Target, a protein-tyrosine-phosphatase from an unclassified Streptomyces: MSEPRHVLVVCMGNYCRSPLAALLISATSDGAIEAKSAGLRDWHVGEAAHPLMVTTAADLGYDLTRHRGAELTPELIEWADALVAVDDETARALAERAPGRPVHVLAGGVADPYKQPPQAFIDAAHQIERAAREYSTSGLADRP

Starting binder, a nanobody numbered sequentially along its chain: EVQLVESGGGLVQAGGSLRLSCVASGIIDGLEYAAWYRQPPGNERDWVATIEKDDTFYADSVKGRFTVSRDNAKNTLYLQMNSLEPEDTATYYCWDALRNIWGQGTLVTVSS

In silico complex, binder last:
Amino acid sequence: MSEPRHVLVVCMGNYCRSPLAALLISATSDGAIEAKSAGLRDWHVGEAAHPLMVTTAADLGYDLTRHRGAELTPELIEWADALVAVDDETARALAERAPGRPVHVLAGGVADPYKQPPQAFIDAAHQIERAAREYSTSGLADRP
Amino acid sequence: EVQLVESGGGLVQAGGSLRLSCVASGIIDGLEYAAWYRQPPGNERDWVATIEKDDTFYADSVKGRFTVSRDNAKNTLYLQMNSLEPEDTATYYCWDALRNIWGQGTLVTVSS
Repeated sequence: MSEPRHVLVVCMGNYCRSPLAALLISATSDGAIEAKSAGLRDWHVGEAAHPLMVTTAADLGYDLTRHRGAELTPELIEWADALVAVDDETARALAERAPGRPVHVLAGGVADPYKQPPQAFIDAAHQIERAAREYSTSGLADRP
Repeated sequence: EVQLVESGGGLVQAGGSLRLSCVASGIIDGLEYAAWYRQPPGNERDWVATIEKDDTFYADSVKGRFTVSRDNAKNTLYLQMNSLEPEDTATYYCWDALRNIWGQGTLVTVSS
């Protein structure tokens, strides 16, 4: 088996959006992609994903309970074949840390559900699921 | 087994106040990620307020009038409701986000 393509998904805190996105990109890639996630800030390092994201992922059939927050590092950027940001703000910040690397914005930007009503987590999770499936199956992960 | 039991509902005049309680039995950390919802008669459940660790946030319709708080020693979540209006009439539910479990509800009726 060839080695999977490495994808790094980044959001601000690695708490809500990027943990689910990485899980779903891996899960829908049929073994072709290994995705990890990280945050631009250290706010949730070592923490499980947001409980609403965990329960919403479970309702979609995915187990997010093993996620632990991680801060973005130069080693993760080097590990990644492709960089994915959850929104435009994250993409700009990631581009500054990885000059010359293309950054794909997932779904054209996923609104931050943090501190929003619980429906916002459900909406974000569905958006992420659709975008992750498209990303993992359409060749976007193979782009330089 | 974790169970959530709400109490403190009742009949109150417009402009009045009530404090609702939600007592969790079982695991004490289940209320660190919790919320209050309400279901007006004949309507769907609406989100009211959330507490996440030490942070709180509120639906626009209750902001400034309602306050959510937690007493860890009693494993209890509170909703202080002030300046009540007839539109606040609903069955109020406590929800544990960590386990996705609901209480049975407590009725609040606000008379004009």

All structures and binding outcomes here are computed predictions, and none has been measured.

## Variant 1

Is the variant with E52N and F57Y, both in CDR2, predicted to bind more tightly than the starting design?

Result: No, far less tightly. Originally, binder E52 hydrogen-bonds to and rests against target H50, while binder F57 lies on target K115 and Q116. The variant cannot be placed reliably on the target, and the loss cannot be assigned to either swap alone. The starting sequence remains the working design.

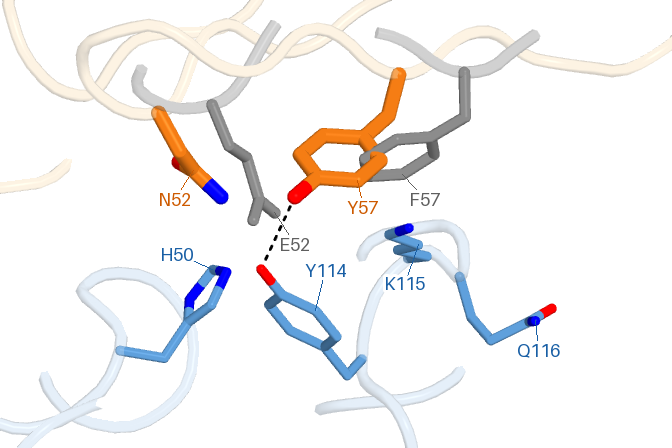
E52N and F57Y near target H50, Y114, K115 and Q116, with old side chains gray, new ones orange and target residues blue. The close-ups each come from a single predicted structure, whose polar contacts are dashed; the text counts only contacts that most of the models share.

## Variant 2

Are E52L in CDR2 and L98I in CDR3 together likely to harm binding?

Result: Yes, they are likely very harmful. Leucine cannot make binder E52's hydrogen bond to target H50, and isoleucine reshapes the side chain that meets target P51. No dependable binding arrangement emerges, so the pair is dropped. Both pairs so far remove E52, which makes it a suspect.

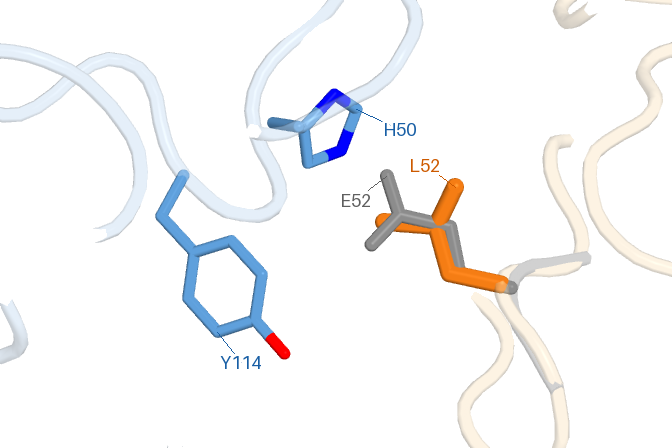
E52L near target H50 and Y114, with the variant laid onto the earlier design's pose.

## Variant 3

Does K53H, in CDR2, improve predicted recognition of the target?

Result: No, predicted recognition worsens. Binder K53 forms a salt bridge with target E47. Histidine is shorter and mostly uncharged, so it is a poor substitute in such a pair, but the variant's position is too uncertain to confirm that explanation. K53 stays.

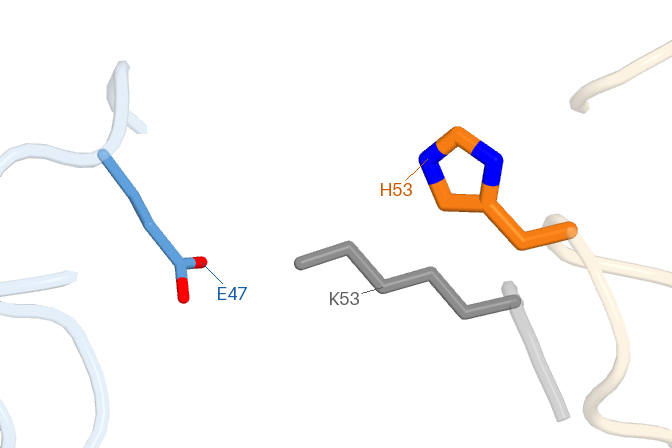
K53H beside target E47.

## Variant 4

Is F57Y alone expected to harm or help the complex?

Result: Neither; it is predicted to be roughly neutral. Tyrosine keeps the contact with target K115 but not Q116, and binder K53 loses its salt bridge to target E47. The swap is not kept. Since the added hydroxyl is tolerated, E52N becomes the likelier cause of the loss in variant 1.

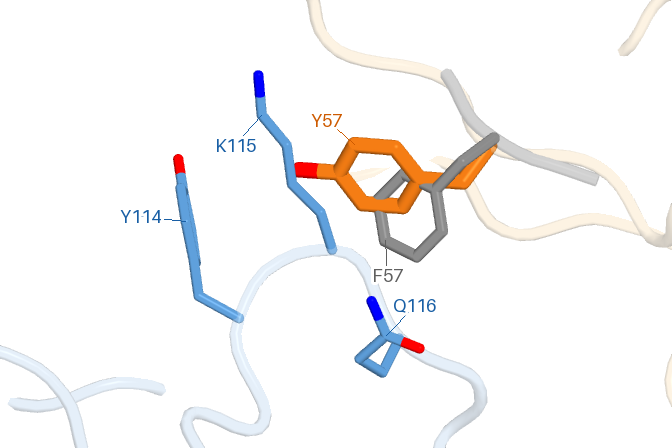
F57Y near target Y114, K115 and Q116.

## Variant 5

With Y33F in CDR1 and A97I in CDR3, is the binder predicted to hold the target more tightly than the working design does?

Result: Yes, more tightly. Binder F33 gives up tyrosine's hydrogen bond to target Y15 but still rests on target P51. Binder A97 reached only target L52, whereas the larger isoleucine covers both P51 and L52. Fuller coverage of this nonpolar helical patch plausibly helps, though the two swaps' contributions cannot be separated. Both enter the working design.

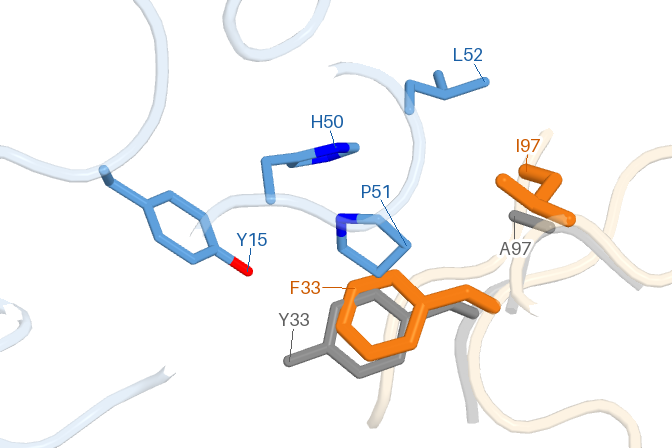
Y33F and A97I among target Y15, H50, P51 and L52.

## Variant 6

Is E32L, in CDR1, likely to be harmful to binding?

Result: No, it is likely neutral. Neither glutamate nor leucine at binder position 32 makes lasting contact with the target, which probably explains why trading a charge for a hydrophobic group matters so little. E32 stays.

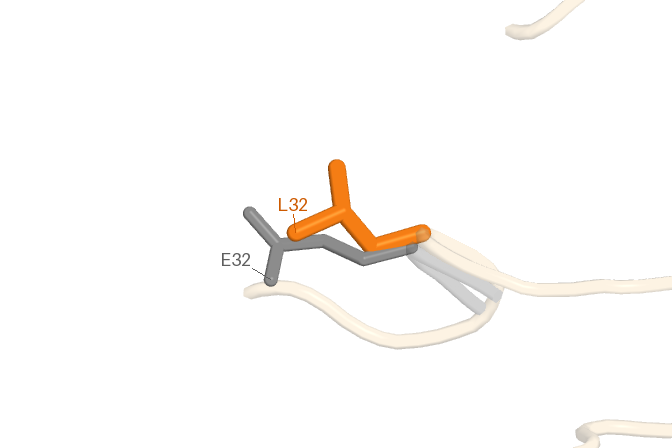
E32L, with no target residue close enough to be drawn.

## Variant 7

Is L98T, in CDR3, predicted to improve recognition of the target?

Result: Yes, predicted recognition improves. Leucine and threonine both only graze target P51 and T55, so the contacts do not explain the gain. A smaller, more polar side chain may simply suit the edge of the interface. T98 joins the working design.

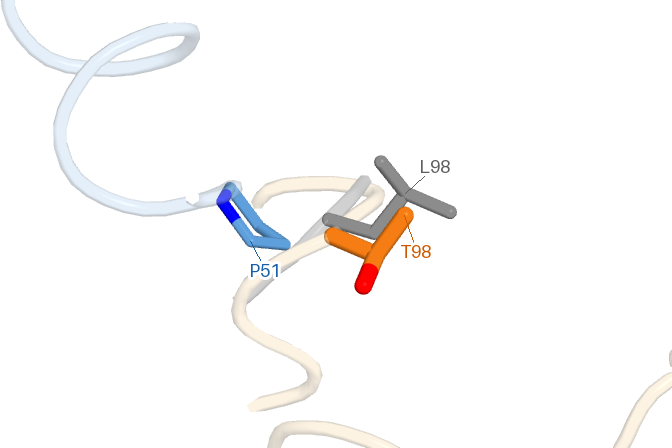
L98T near target P51.

## Variant 8

Is N100F, in CDR3, harmful or helpful to the modelled complex?

Result: Harmful, by prediction. Phenylalanine sits against target T55 as asparagine does, but binder I97 loses its contact with target P51 and a backbone hydrogen bond it makes to T55 in the working design. A new hydrogen bond from binder D55 to target Y114 does not compensate. The ring may nudge CDR3 out of place, and N100 is retained.

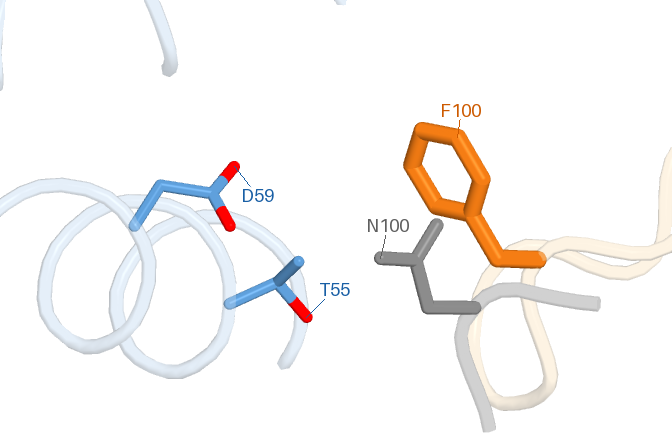
N100F near target T55 and D59.

## Variant 9

Is the variant with only E52L expected to bind more tightly than the working design?

Result: No, much less tightly. Binder L52 still touches target H50 but cannot hydrogen-bond to it, and binder F33 loses the contact it now has with that histidine. Nonpolar contact alone seems unable to replace glutamate's polar interaction. This swap could also account for the loss in variant 2. E52 stays.

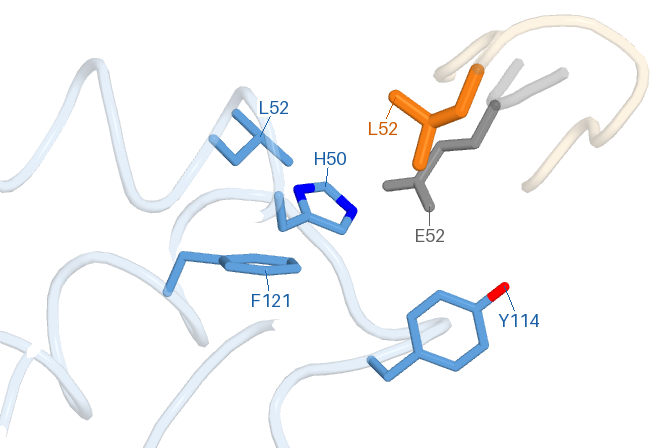
Binder E52L near target H50, L52, Y114 and F121.

## Variant 10

Is K53A likely to weaken binding?

Result: No, it is likely neutral. In the current working design, binder K53 only brushes target Y15 and E47, and alanine makes no consistent contact. The lysine therefore looks dispensable here. The earlier cost of K53H may reflect histidine itself or the different background. K53A is not adopted.

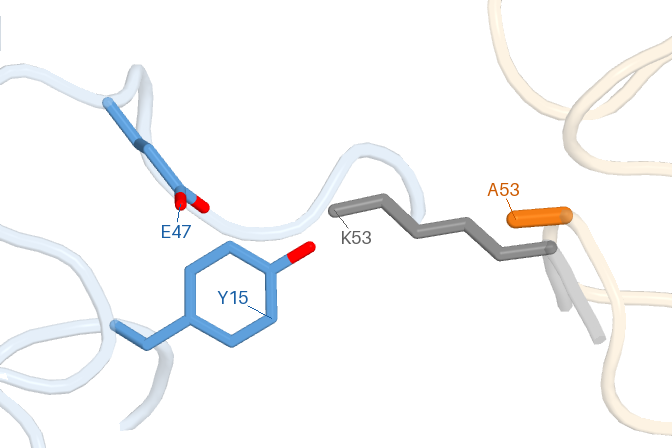
K53A near target Y15 and E47.

## Variant 11

Do F57D and I97D together give better predicted recognition of the target?

Result: No, predicted recognition worsens greatly. Binder F57 rests on target K115, while binder I97 covers target P51 and L52 and bonds through its backbone to T55. With both replaced by aspartate, no credible docked arrangement is found. Burying a charge against proline and leucine would be costly, but neither swap is tested alone here. Both are discarded.

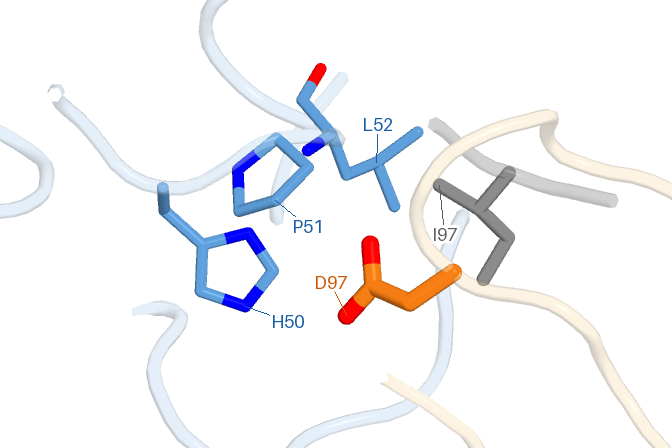
I97D near target H50, P51 and L52.

## Variant 12

Are F33V and T98D predicted to harm or help the complex?

Result: They are predicted to be very harmful. Binder F33 spans target H50 and P51, but the smaller valine reaches only P51. Binder D98 presses on P51, which threonine only skims. Lost ring contact, a charge beside a nonpolar residue, or both could be responsible. The working design is unchanged.

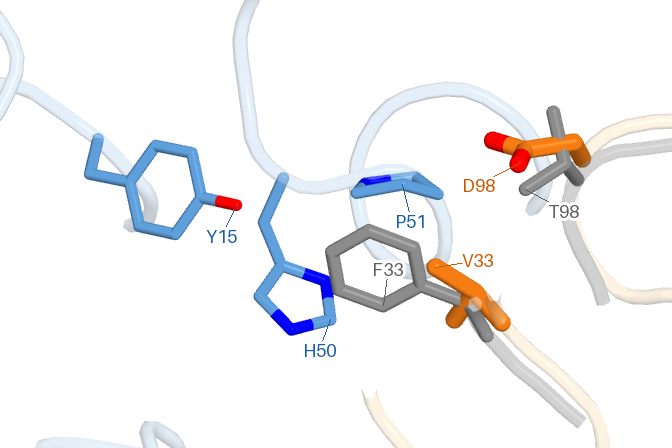
F33V and T98D near target Y15, H50 and P51.

## Variant 13

Does the E52A variant bind more tightly than the working design in the model?

Result: No, it is predicted to bind far less tightly. Alanine loses both the hydrogen bond and the packing against target H50, and touches target P51 instead as the binder settles in a different orientation. Together with E52L, this suggests that the glutamate helps anchor the binder. E52 is retained.

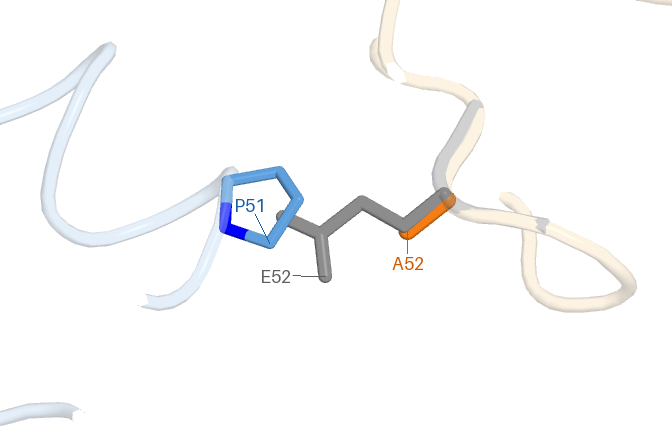
E52A near target P51, with the old binder laid onto the new pose.

## Variant 14

Is I97N likely to be harmful to binding?

Result: Yes, it is likely very harmful. Asparagine remains against target P51 and L52, adds hydrogen bonds to their backbone, and also hydrogen-bonds to target T55. Binder W95 shifts from target P118 to T55. The extra bonds apparently do not repay the cost of burying a polar amide where isoleucine fits a nonpolar patch. I97 stays.

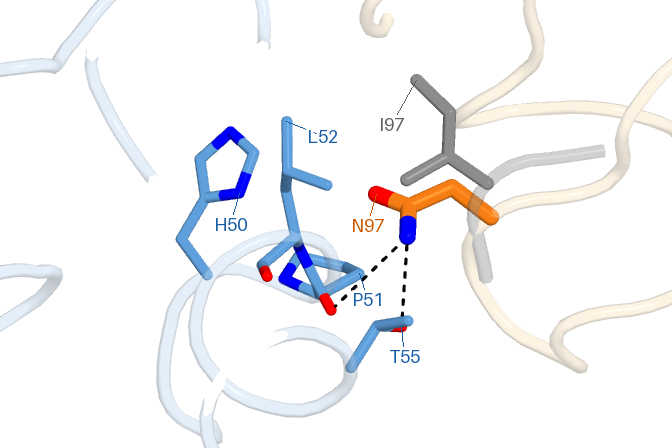
I97N among target H50, P51, L52 and T55.

## Variant 15

Does F57L improve computed recognition of the target?

Result: Yes, computed recognition improves. Phenylalanine in the working design touches only target K115, while leucine touches both K115 and Q116. Elsewhere, binder W95 moves from target P118 to T55, and binder E52 stops packing on target H50 but keeps its hydrogen bond. A compact aliphatic side chain may fit this target loop better than a ring. L57 is carried forward.

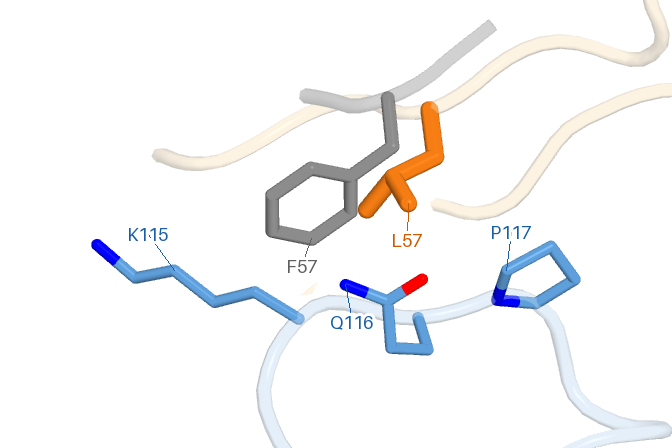
F57L beside target K115, Q116 and P117.

## Variant 16

Is I97L expected to be harmful or helpful to the complex?

Result: Harmful, according to the prediction. Leucine keeps the contact with target L52 but loses target P51 and the backbone hydrogen bond to target T55. Binder F33 leaves target H50, binder D55 loses a salt bridge to target K115, and binder W95 leaves T55 to join binder Y37 on target P118. Since leucine is similarly hydrophobic, isoleucine's branching next to the backbone probably matters. I97 is kept.

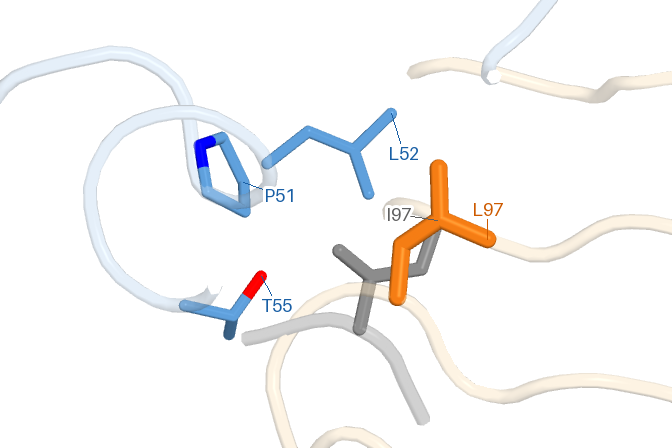
I97L near target P51, L52 and T55.

## Variant 17

Is the N100L variant predicted to bind more tightly than the working design?

Result: No, far less tightly. Leucine still meets target T55, but binder I97 loses target P51 and its backbone bond to T55, just as with N100F. Binder W95 moves from T55 to target P118, and binder E52 regains packing on target H50. Both hydrophobic replacements disturb the same contacts, suggesting that asparagine helps keep CDR3 seated. N100 stays.

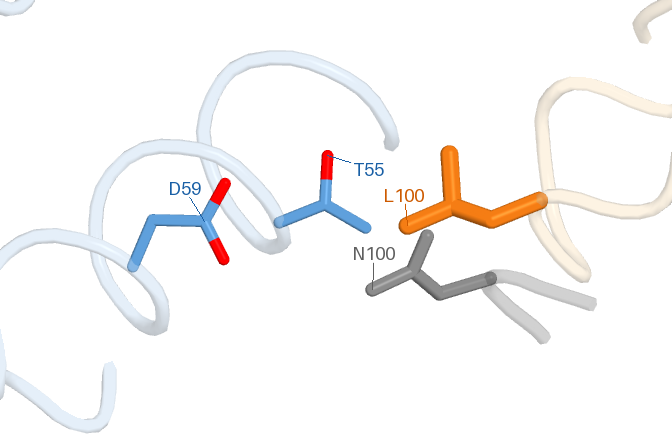
N100L near target T55 and D59.

## Variant 18

Is L57I likely to harm binding?

Result: No, it is likely neutral. Isoleucine keeps the contact with target K115 and gives up Q116 at no evident cost, so touching Q116 is probably not the main reason leucine does well. The working design keeps L57.

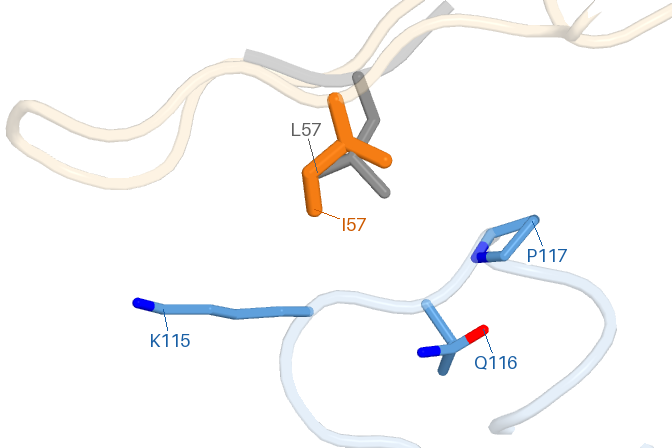
L57I beside target K115, Q116 and P117.

## What the predictions favor

The best design overall is variant 15, which carries Y33F, F57L, A97I and L98T. It has a confidently modelled interface and is predicted to bind far better than the starting nanobody.

Final sequence: EVQLVESGGGLVQAGGSLRLSCVASGIIDGLEFAAWYRQPPGNERDWVATIEKDDTLYADSVKGRFTVSRDNAKNTLYLQMNSLEPEDTATYYCWDITRNIWGQGTLVTVSS

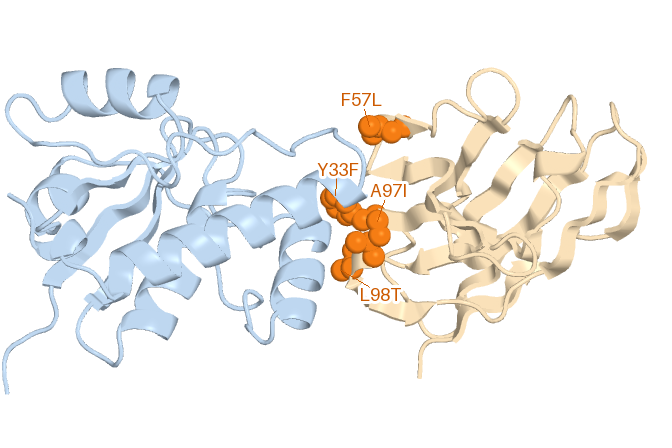
The whole final complex, with the target pale blue, the binder pale orange and side chains that differ from the start shown as orange spheres.

Around target H50, the predictions favor a hydrogen-bonding glutamate at binder position 52 and a phenylalanine at 33 that spans H50 and P51. On the helical surface formed by target P51, L52 and T55, they favor isoleucine at binder 97, supported by asparagine at 100 and threonine at 98. Binder W95 also lies on this surface, though it is never varied.

Against the target loop containing K115 and Q116, leucine or isoleucine at binder 57 is preferred to an aromatic ring. Nearby, binder D55 pairs with target K115 and framework W47 rests on target P117 and P118, both untested by swaps. Binder K53 pairs with target E47 in the final model, yet alanine is tolerated where it is tried, as is leucine at 32.

The predictions argue against removing the glutamate at binder 52, putting histidine at 53, placing a polar side chain or even leucine at 97, and using a bulky hydrophobic residue at 100. Aspartate at 57, 97 or 98 and valine at 33 also warrant caution, although each fares badly only as part of a pair.